# Mutants of a minibinder against a STAS/SEC14 domain-containing protein

The target was a STAS/SEC14 domain-containing protein from Rhodospirillales.

Target sequence: MGISWKIHKAENLVSFSVFGQSSLLETVDALRDLATAPDFRSGMRRLYVCDDDLTAAPGLDSTQGAFVDVLGFQIAKMFDHPATAALVYRRDNTVAADRFANTARVCDEIYARDGKGPMDRKVFEDIEDAVAWLNLPPGFRPL

Starting minibinder: SNMTFKEKMLKALKKAKEKGEELYKELIKEAKEKGDKKLKKKRTKAYEKYLKQLDILWNKTEALD

Structure prediction before any mutation:
């Protein structure tokens, strides 16, 4: 499994650990499993923490990428607009960067068309900087 | 609307299937216009893989309470 989640109800936060082979399909599957959690709310803030050695799922060509984008558009439309998303990965992690940059562009376009502002989204290399940015106490353990 | 997360996901998957079919038709039309039979086969295989992925997600989503 390339993704897992944890709910922090009091902090209005869902954290995700992203590891191994990461793909949009696995992300959608994790979100579907999250839907059964009694404390989940779709507007909760997001924190994504990516392993340094994250890899892309094999076999994704430009045509398969286009179909994945169709799915990604429809998934983005179903969420309440979360105010905040923190993403933790090293700057040279091209797999993580590519995955989140394309999703961010798509999501902001959809929200703008609905008259909503873009998600307040920020990338960090250090999880403690993300914790501080989310206004959480030092030493908070999101994973 | 007061749709559950399960209902929202099923709706999104249904729309993804509909929009995927529209995309597939355009991709096949383009391959035919180019006379590129290899591209047509490659794009058909990608679409079949996409449909299998949607079916897996659909079945897992229907299993939610």
């Amino acid at each position: 499994m390339g993704i897992s989640w944890k709910i922090h109800k009091a902090e209005n936060l869902v954290s995700f650990s992203v590891f191994g082979q990461s793909s949009l399909l696995e992300t959608v599957d994790a979100l579907r499993d999250l839907a059964t959690a009694p404390d989940f709310r779709s507007g909760m803030r997001r924190l994504y923490v990516c392993d340094d050695d994250l890899t892309a799922a094999p076999g994704l060509d430009s045509t398969q990428g286009a179909f994945v984008d169709v799915l990604g558009f429809q998934i983005a439309k179903m969420f309440d607009h979360p105010a905040t998303a923190a993403l933790v990965y090293r700057r040279d992690n091209t797999v993580a960067a590519d995955r989140f940059a394309n999703t961010a562009r798509v999501c902001d376009e959809i929200y703008a068309r609905d008259g909503k502002g873009p998600m307040d989204r920020k990338v960090f290399e250090d999880i403690e900087d993300a914790v501080a940015w989310l206004n959480l106490p030092p030493g908070f353990r999101p994973l | 609307s007061n749709m559950t997360f399960k209902e929202k996901m099923l709706k999104a998957l249904k729309k993804a299937k509909e929009k995927g079919e529209e995309l597939y038709k355009e991709l096949i039309k383009e391959a035919k216009e180019k006379g590129d039979k290899k591209l047509k086969k490659k794009r058909t295989k990608a679409y079949e893989k996409y449909l299998k992925q949607l079916d897996i997600l659909w079945n897992k989503t229907e299993a939610l309470d």

All structures and effects on binding described here were computed, not measured.

Mutant 1. Gln53→Glu was predicted to leave binding about the same as in the starting design, the initial reference. In the binder's second helix, Gln53 lay against target Leu25 and hydrogen-bonded to target Gln64. The similarly shaped glutamate kept the leucine contact but lost the hydrogen bond, which suggested that this bond contributed little. The change was not kept.

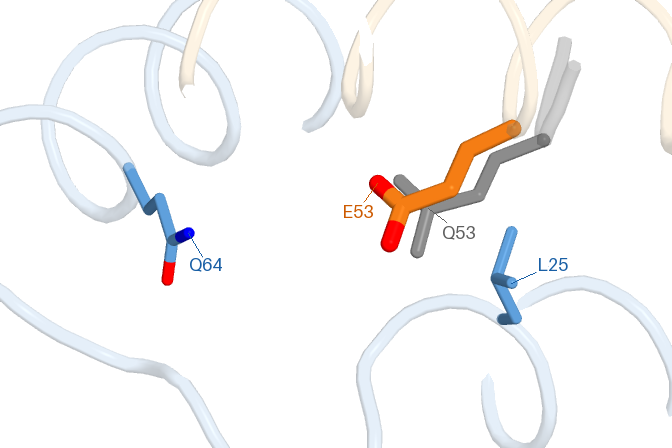
Gln53→Glu near Leu25 and Gln64, with the old side chain gray, the new one orange and target residues blue. The close-ups each come from a single predicted structure, whose polar contacts are dashed; the text goes by what most predictions agree on, which may be fewer bonds.

Mutant 2. Leu27→Phe/Tyr50→Arg was expected to be a much weaker binder. Leu27 in the first helix and Tyr50 in the second had both rested on target Phe67, and the mutant could not be placed reliably on the target. A bulkier ring might have crowded this hydrophobic cluster, or a charge might have disrupted it. The reference stood.

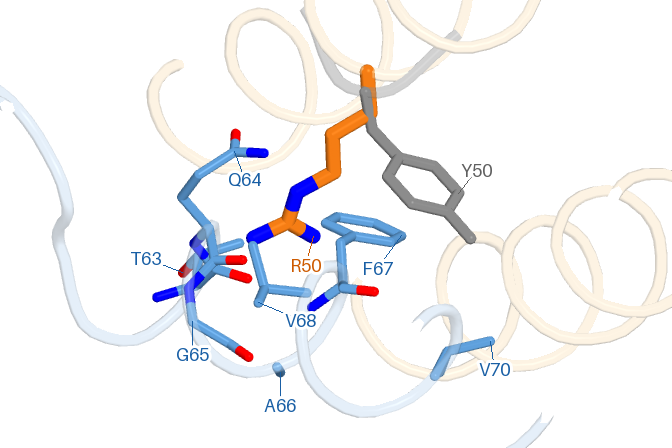
Tyr50→Arg overlaid on the reference pose, with target residues Thr63 to Val68 and Val70.

Mutant 3. With Tyr50→Asn/Thr61→Val, predicted affinity fell sharply, and no dependable binding mode emerged. Asparagine is too short and polar to reproduce the tyrosine ring's contact with target Phe67. Binder Thr61, late in the second helix, had only grazed target Arg32, making position 50 the likelier cause, though the pair did not prove it. Neither change was kept.

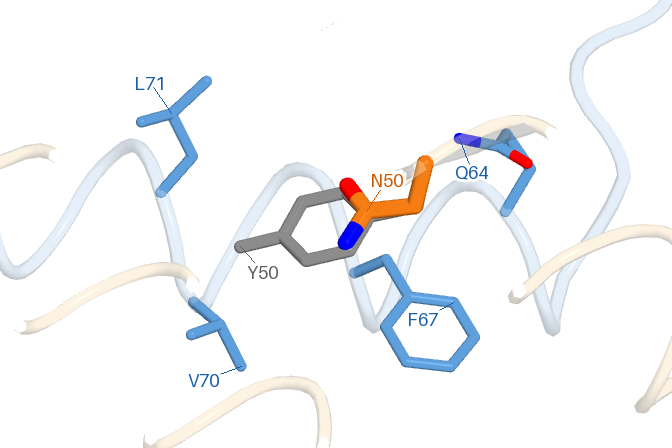
Tyr50→Asn overlaid on the reference pose, beside target Gln64, Phe67, Val70 and Leu71.

Mutant 4. Phe5→Val/Lys8→Arg was predicted to improve binding. Near the start of the first helix, Phe5 had contacted target Arg32, Ala35 and Met78, whereas the smaller valine sat against Thr36. Arg8, like the lysine before it, only brushed target Met78. A compact side chain might have let this end of the helix settle better, but the contacts gave no clear explanation, and neither change could be credited alone. This mutant became the reference.

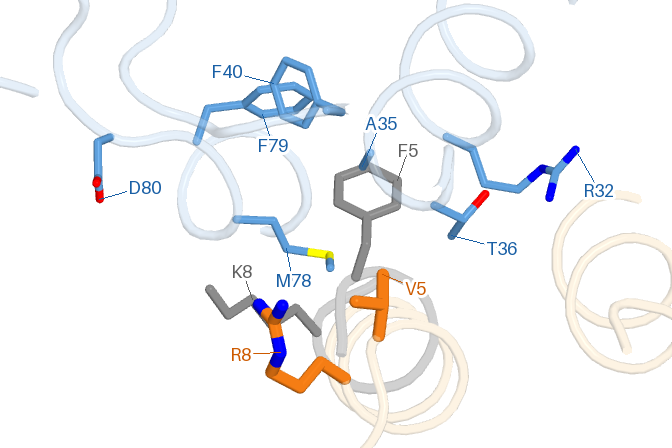
Phe5→Val/Lys8→Arg with target Arg32, Ala35, Thr36, Phe40, Met78, Phe79 and Asp80.

Mutant 5. Leu27→Glu/Tyr50→Trp was expected to reduce affinity greatly. In the new reference, Leu27 touched target Phe67, while Tyr50 spanned Phe67 and Leu71. The mutant had no credible docked arrangement. Burying a carboxylate against a hydrophobic surface is costly, and tryptophan needs more room than tyrosine, so either change could have been responsible. Both were dropped.

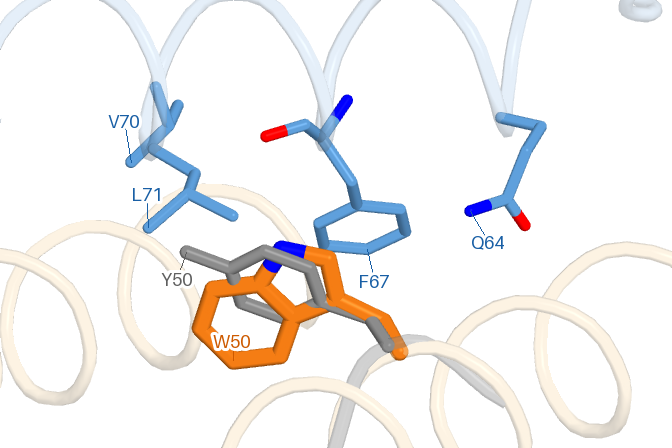
Tyr50→Trp overlaid on the reference pose, among target Gln64, Phe67, Val70 and Leu71.

Mutant 6. Val5→Phe/Leu23→Phe was predicted to impair binding severely, and the complex became uncertain. Val5 had touched target Thr36, and Leu23, further along the first helix, had fitted against target Ala66 and Phe67. Because the starting design had accommodated Phe5, crowding by the new ring at position 23 seemed the more plausible explanation. The reference was retained.

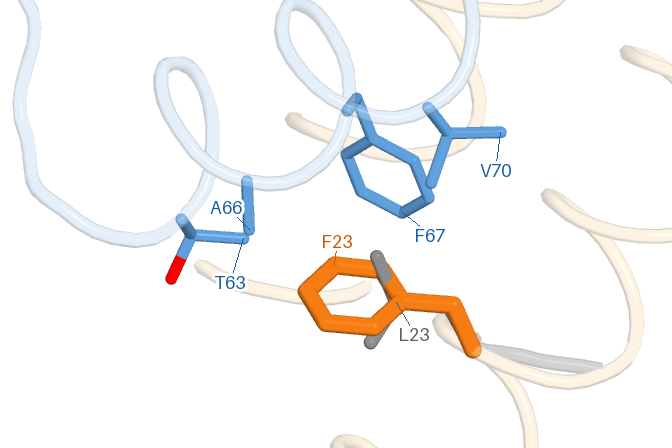
Leu23→Phe overlaid on the reference pose, next to target Thr63, Ala66, Phe67 and Val70.

Mutant 7. Lys60→Glu was expected to be a weaker binder. Near the end of the second helix, Lys60 had formed a salt bridge with target Asp29, and glutamate put a like charge there instead. Binder Ala46, Tyr50 and Leu64 also lost their contacts with target Phe67, Leu71 and Thr36, respectively. Exchanging attraction for repulsion probably accounted for the decline, and lysine stayed.

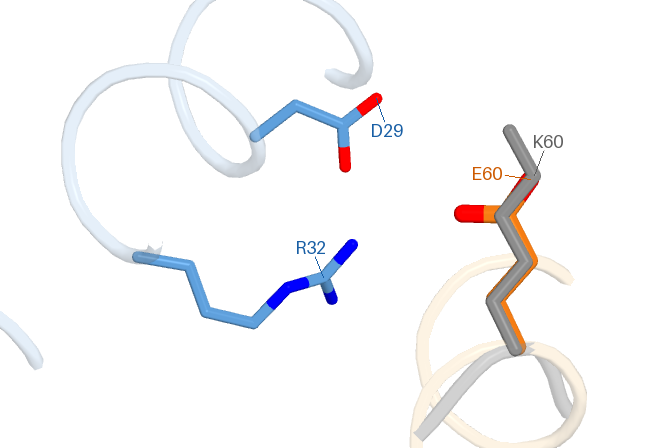
Lys60→Glu near target Asp29 and Arg32, with the reference binder overlaid on the mutant's pose.

Mutant 8. For Arg8→Leu/Leu27→Ala, predicted affinity dropped steeply, with no trustworthy placement of the binder. Arg8 had made only glancing contact with target Met78, while Leu27 had been seated on Phe67. Trimming that leucine to a methyl group might have opened a gap in the cluster, although removal of the arginine could also have mattered. The pair was discarded.

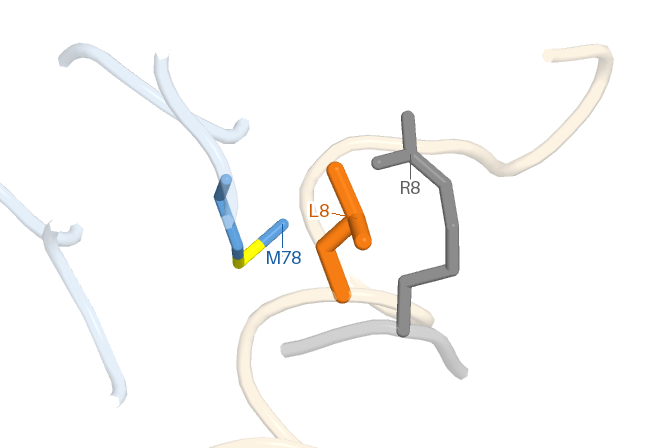
Arg8→Leu overlaid on the reference pose, beside target Met78.

Mutant 9. Ala12→Asp/Tyr50→Phe was predicted to weaken binding greatly, leaving the binding mode unresolved. Ala12, in the first helix, had lightly touched target Gln74 and Met78, where a charged group might have been hard to accommodate. Phenylalanine retained the ring that Tyr50 presented to target Phe67 and Leu71, but lacked its hydroxyl. Whether that conservative change was tolerable by itself remained unknown, and neither was carried forward.

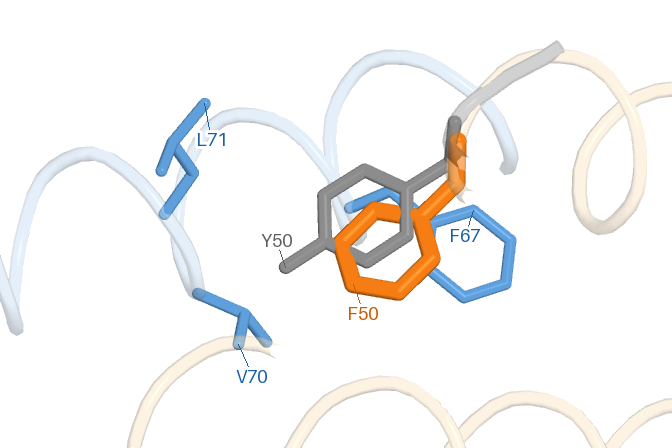
Tyr50→Phe overlaid on the reference pose, with target Phe67, Val70 and Leu71.

Mutant 10. Gln53→Glu, now made in the reference carrying Val5 and Arg8, left predicted affinity essentially unchanged. Both glutamine and glutamate only skimmed target Leu25. Together with mutant 1, this suggested a peripheral position that accepted either an amide or a negative charge. Glutamine remained.

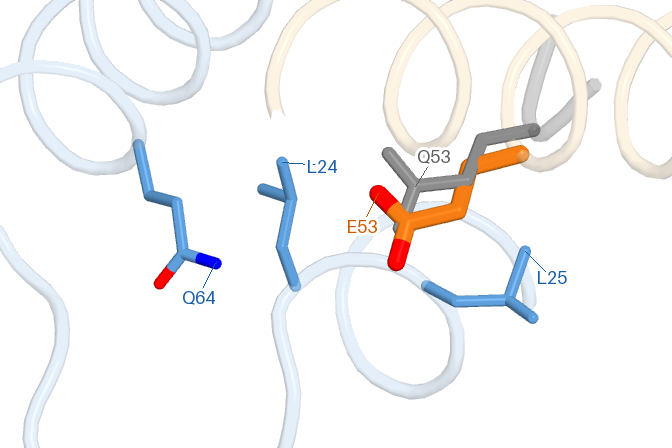
Gln53→Glu alongside target Leu24, Leu25 and Gln64.

Mutant 11. Tyr50→Val was expected to be a far weaker binder, and its position on the target could not be established. A short, branched side chain probably could not cover target Phe67 and Leu71 as the tyrosine had. Made alone, this change showed that position 50 itself mattered to the prediction and that hydrophobicity was not enough. Tyr50 was kept.

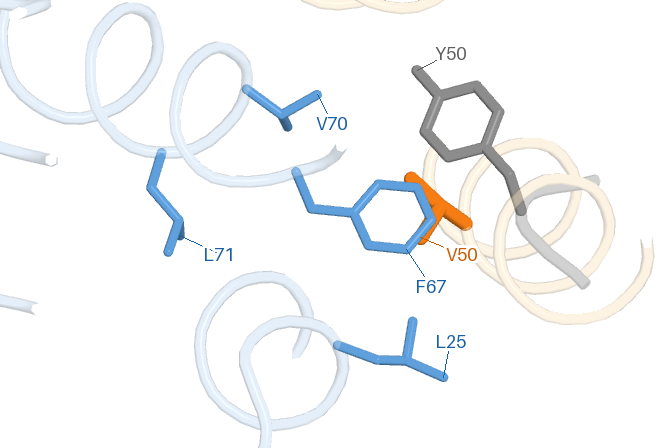
Tyr50→Val with target Leu25, Phe67, Val70 and Leu71.

Mutant 12. Tyr47→Arg was expected to have little effect on affinity. Tyr47, a helical turn before Tyr50, had leaned on target Phe67, and arginine maintained that contact. Its long aliphatic stem might have substituted for the ring while the charged tip stayed exposed. Thus not every neighbor of Phe67 had to be hydrophobic. The reference did not change.

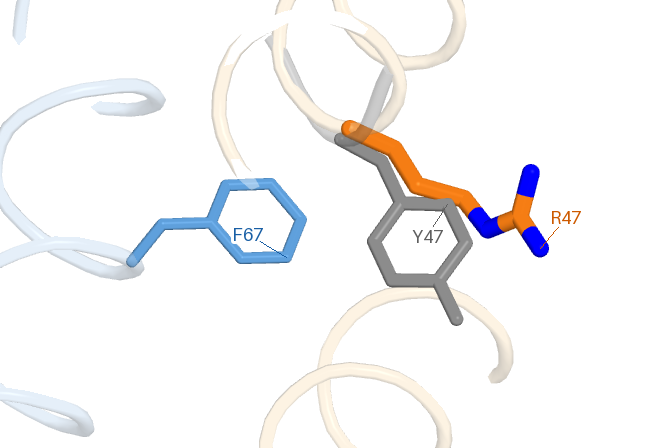
Tyr47→Arg beside target Phe67.

Mutant 13. With Ala12→Ser/Gly20→Met, predicted affinity fell a long way, and no convincing complex was obtained. Both original residues were small and lay on the first helix, with Ala12 just reaching target Gln74 and Met78, and Gly20 just reaching Phe67 and Val70. Such light contact need not imply spare room: methionine might have pushed the helix away, though serine's part could not be separated. Both changes were set aside.

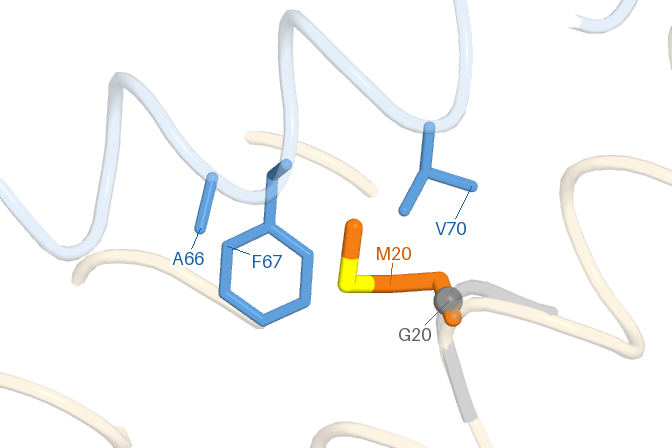
Gly20→Met overlaid on the reference pose, facing target Ala66, Phe67 and Val70.

Mutant 14. Tyr24→Phe was predicted to impair binding strongly. This first-helix ring contacted target Phe67 both before and after, while the contacts of binder Ala46 with Phe67 and binder Leu64 with Thr36 disappeared. The hydroxyl might have helped hold the binder in shape, but the contacts did not explain so large an effect. Tyrosine was retained.

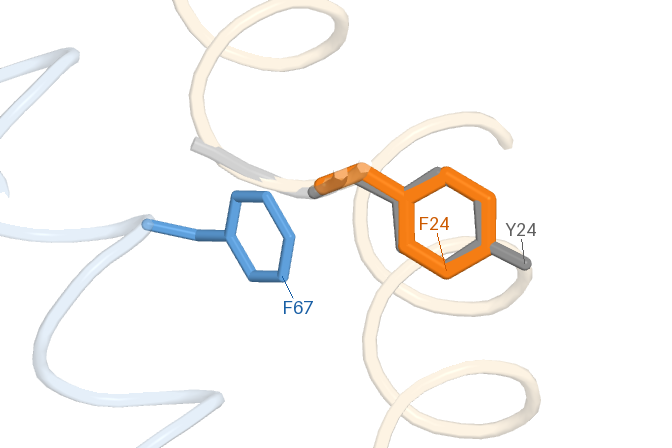
Tyr24→Phe next to target Phe67, with the reference binder overlaid on the mutant's pose.

Mutant 15. Leu23→Trp/Leu57→Asp was expected to lower affinity drastically, and the binder had no well-defined position. Leu23 had lain against target Ala66 and Phe67, where tryptophan was possibly too bulky. Leu57, in the second helix, had contacted target Leu25, Val28, Asp29 and Arg32, so aspartate would both remove hydrophobic packing and bring negative charge near Asp29. Either could have sufficed, and the reference stood.

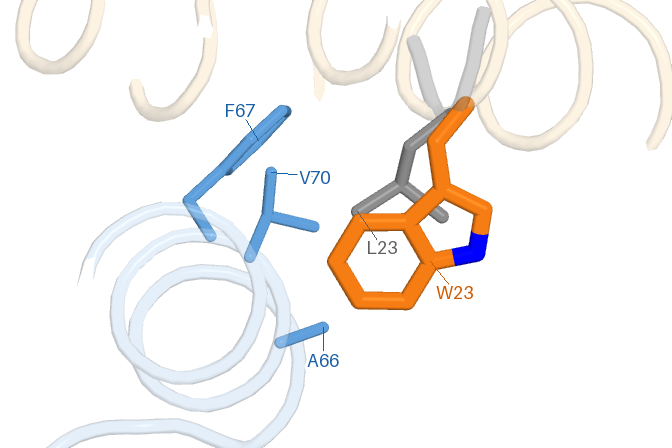
Leu23→Trp overlaid on the reference pose, near target Ala66, Phe67 and Val70.

Mutant 16. Ala46→Arg/Tyr50→Gly was predicted to be a much weaker binder, with no reliable pose. Ala46, in the second helix, had nestled against target Thr63 and Phe67, perhaps leaving little space for arginine. Glycine removed the side chain covering Phe67 and Leu71, and also tends to destabilize helices. The result was consistent with mutant 11 but said little about position 46 alone. Neither change was adopted.

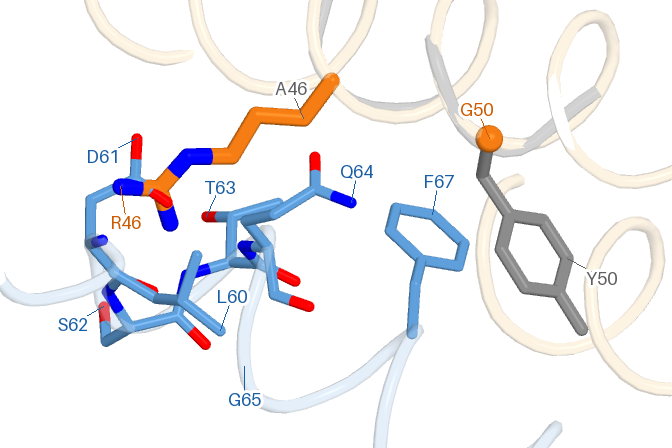
Ala46→Arg/Tyr50→Gly overlaid on the reference pose, with target residues Leu60 to Gly65 and Phe67.

Mutant 17. Met9→Phe was expected to enhance affinity. In the first helix, Met9 had touched target Arg32, Thr36 and Met78. Phenylalanine kept Arg32 and Met78, gave up Thr36, and reached Val28, Ile75 and Phe79. The rigid ring appeared to fill a hydrophobic pocket between the target's helices more completely, outweighing the loss of binder Leu64's contact with Thr36. This mutant became the reference.

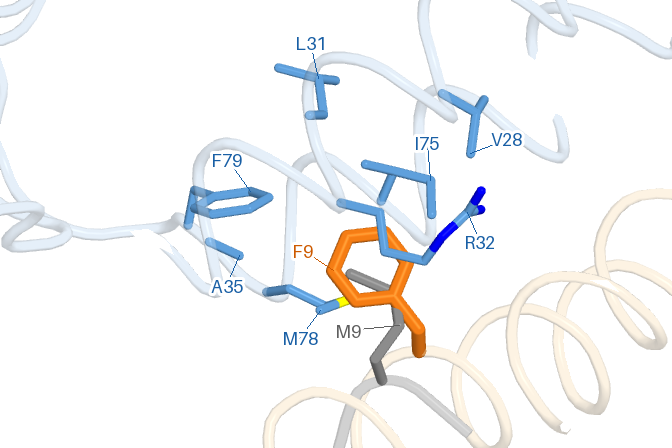
Met9→Phe among target Val28, Leu31, Arg32, Ala35, Ile75, Met78 and Phe79.

The best design overall was mutant 17, carrying Phe5→Val/Lys8→Arg/Met9→Phe. It had a confidently modelled interface and was expected to be a much stronger binder than the starting design. In this complex, binder Arg8 hydrogen-bonded to the backbone of target Met78, binder Thr61 hydrogen-bonded to target Arg32, and binder Lys42 formed a salt bridge with target Asp61.

Final minibinder: SNMTVKERFLKALKKAKEKGEELYKELIKEAKEKGDKKLKKKRTKAYEKYLKQLDILWNKTEALD

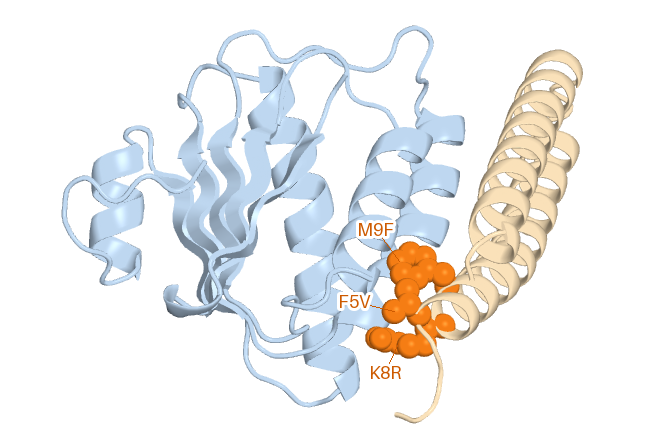
The final complex, with the target pale blue, the binder pale orange and the side chains differing from the start as orange spheres.

For this target, the predictions favored close hydrophobic packing in two regions. The pocket lined by target Val28, Ile75, Met78 and Phe79 preferred phenylalanine to methionine at binder position 9, in a design that already had Val5 and Arg8. Target Phe67 was surrounded by binder Leu23, Tyr24, Leu27, Ala46, Tyr47 and Tyr50, with Tyr50 also reaching Leu71. Single changes supported keeping tyrosine at positions 24 and 50. Paired changes suggested, less firmly, leucine at 23, 27 and 57 and small residues at 12, 20 and 46.

At the edge of the site, the predictions favored a positive residue at binder position 60, opposite target Asp29, and tolerated Arg47 or Glu53 without gain. They argued against negative charge near Asp29, shrinking Tyr50 and removing the hydroxyl of Tyr24, and more tentatively against adding bulk to the close-fitting residues around Phe67.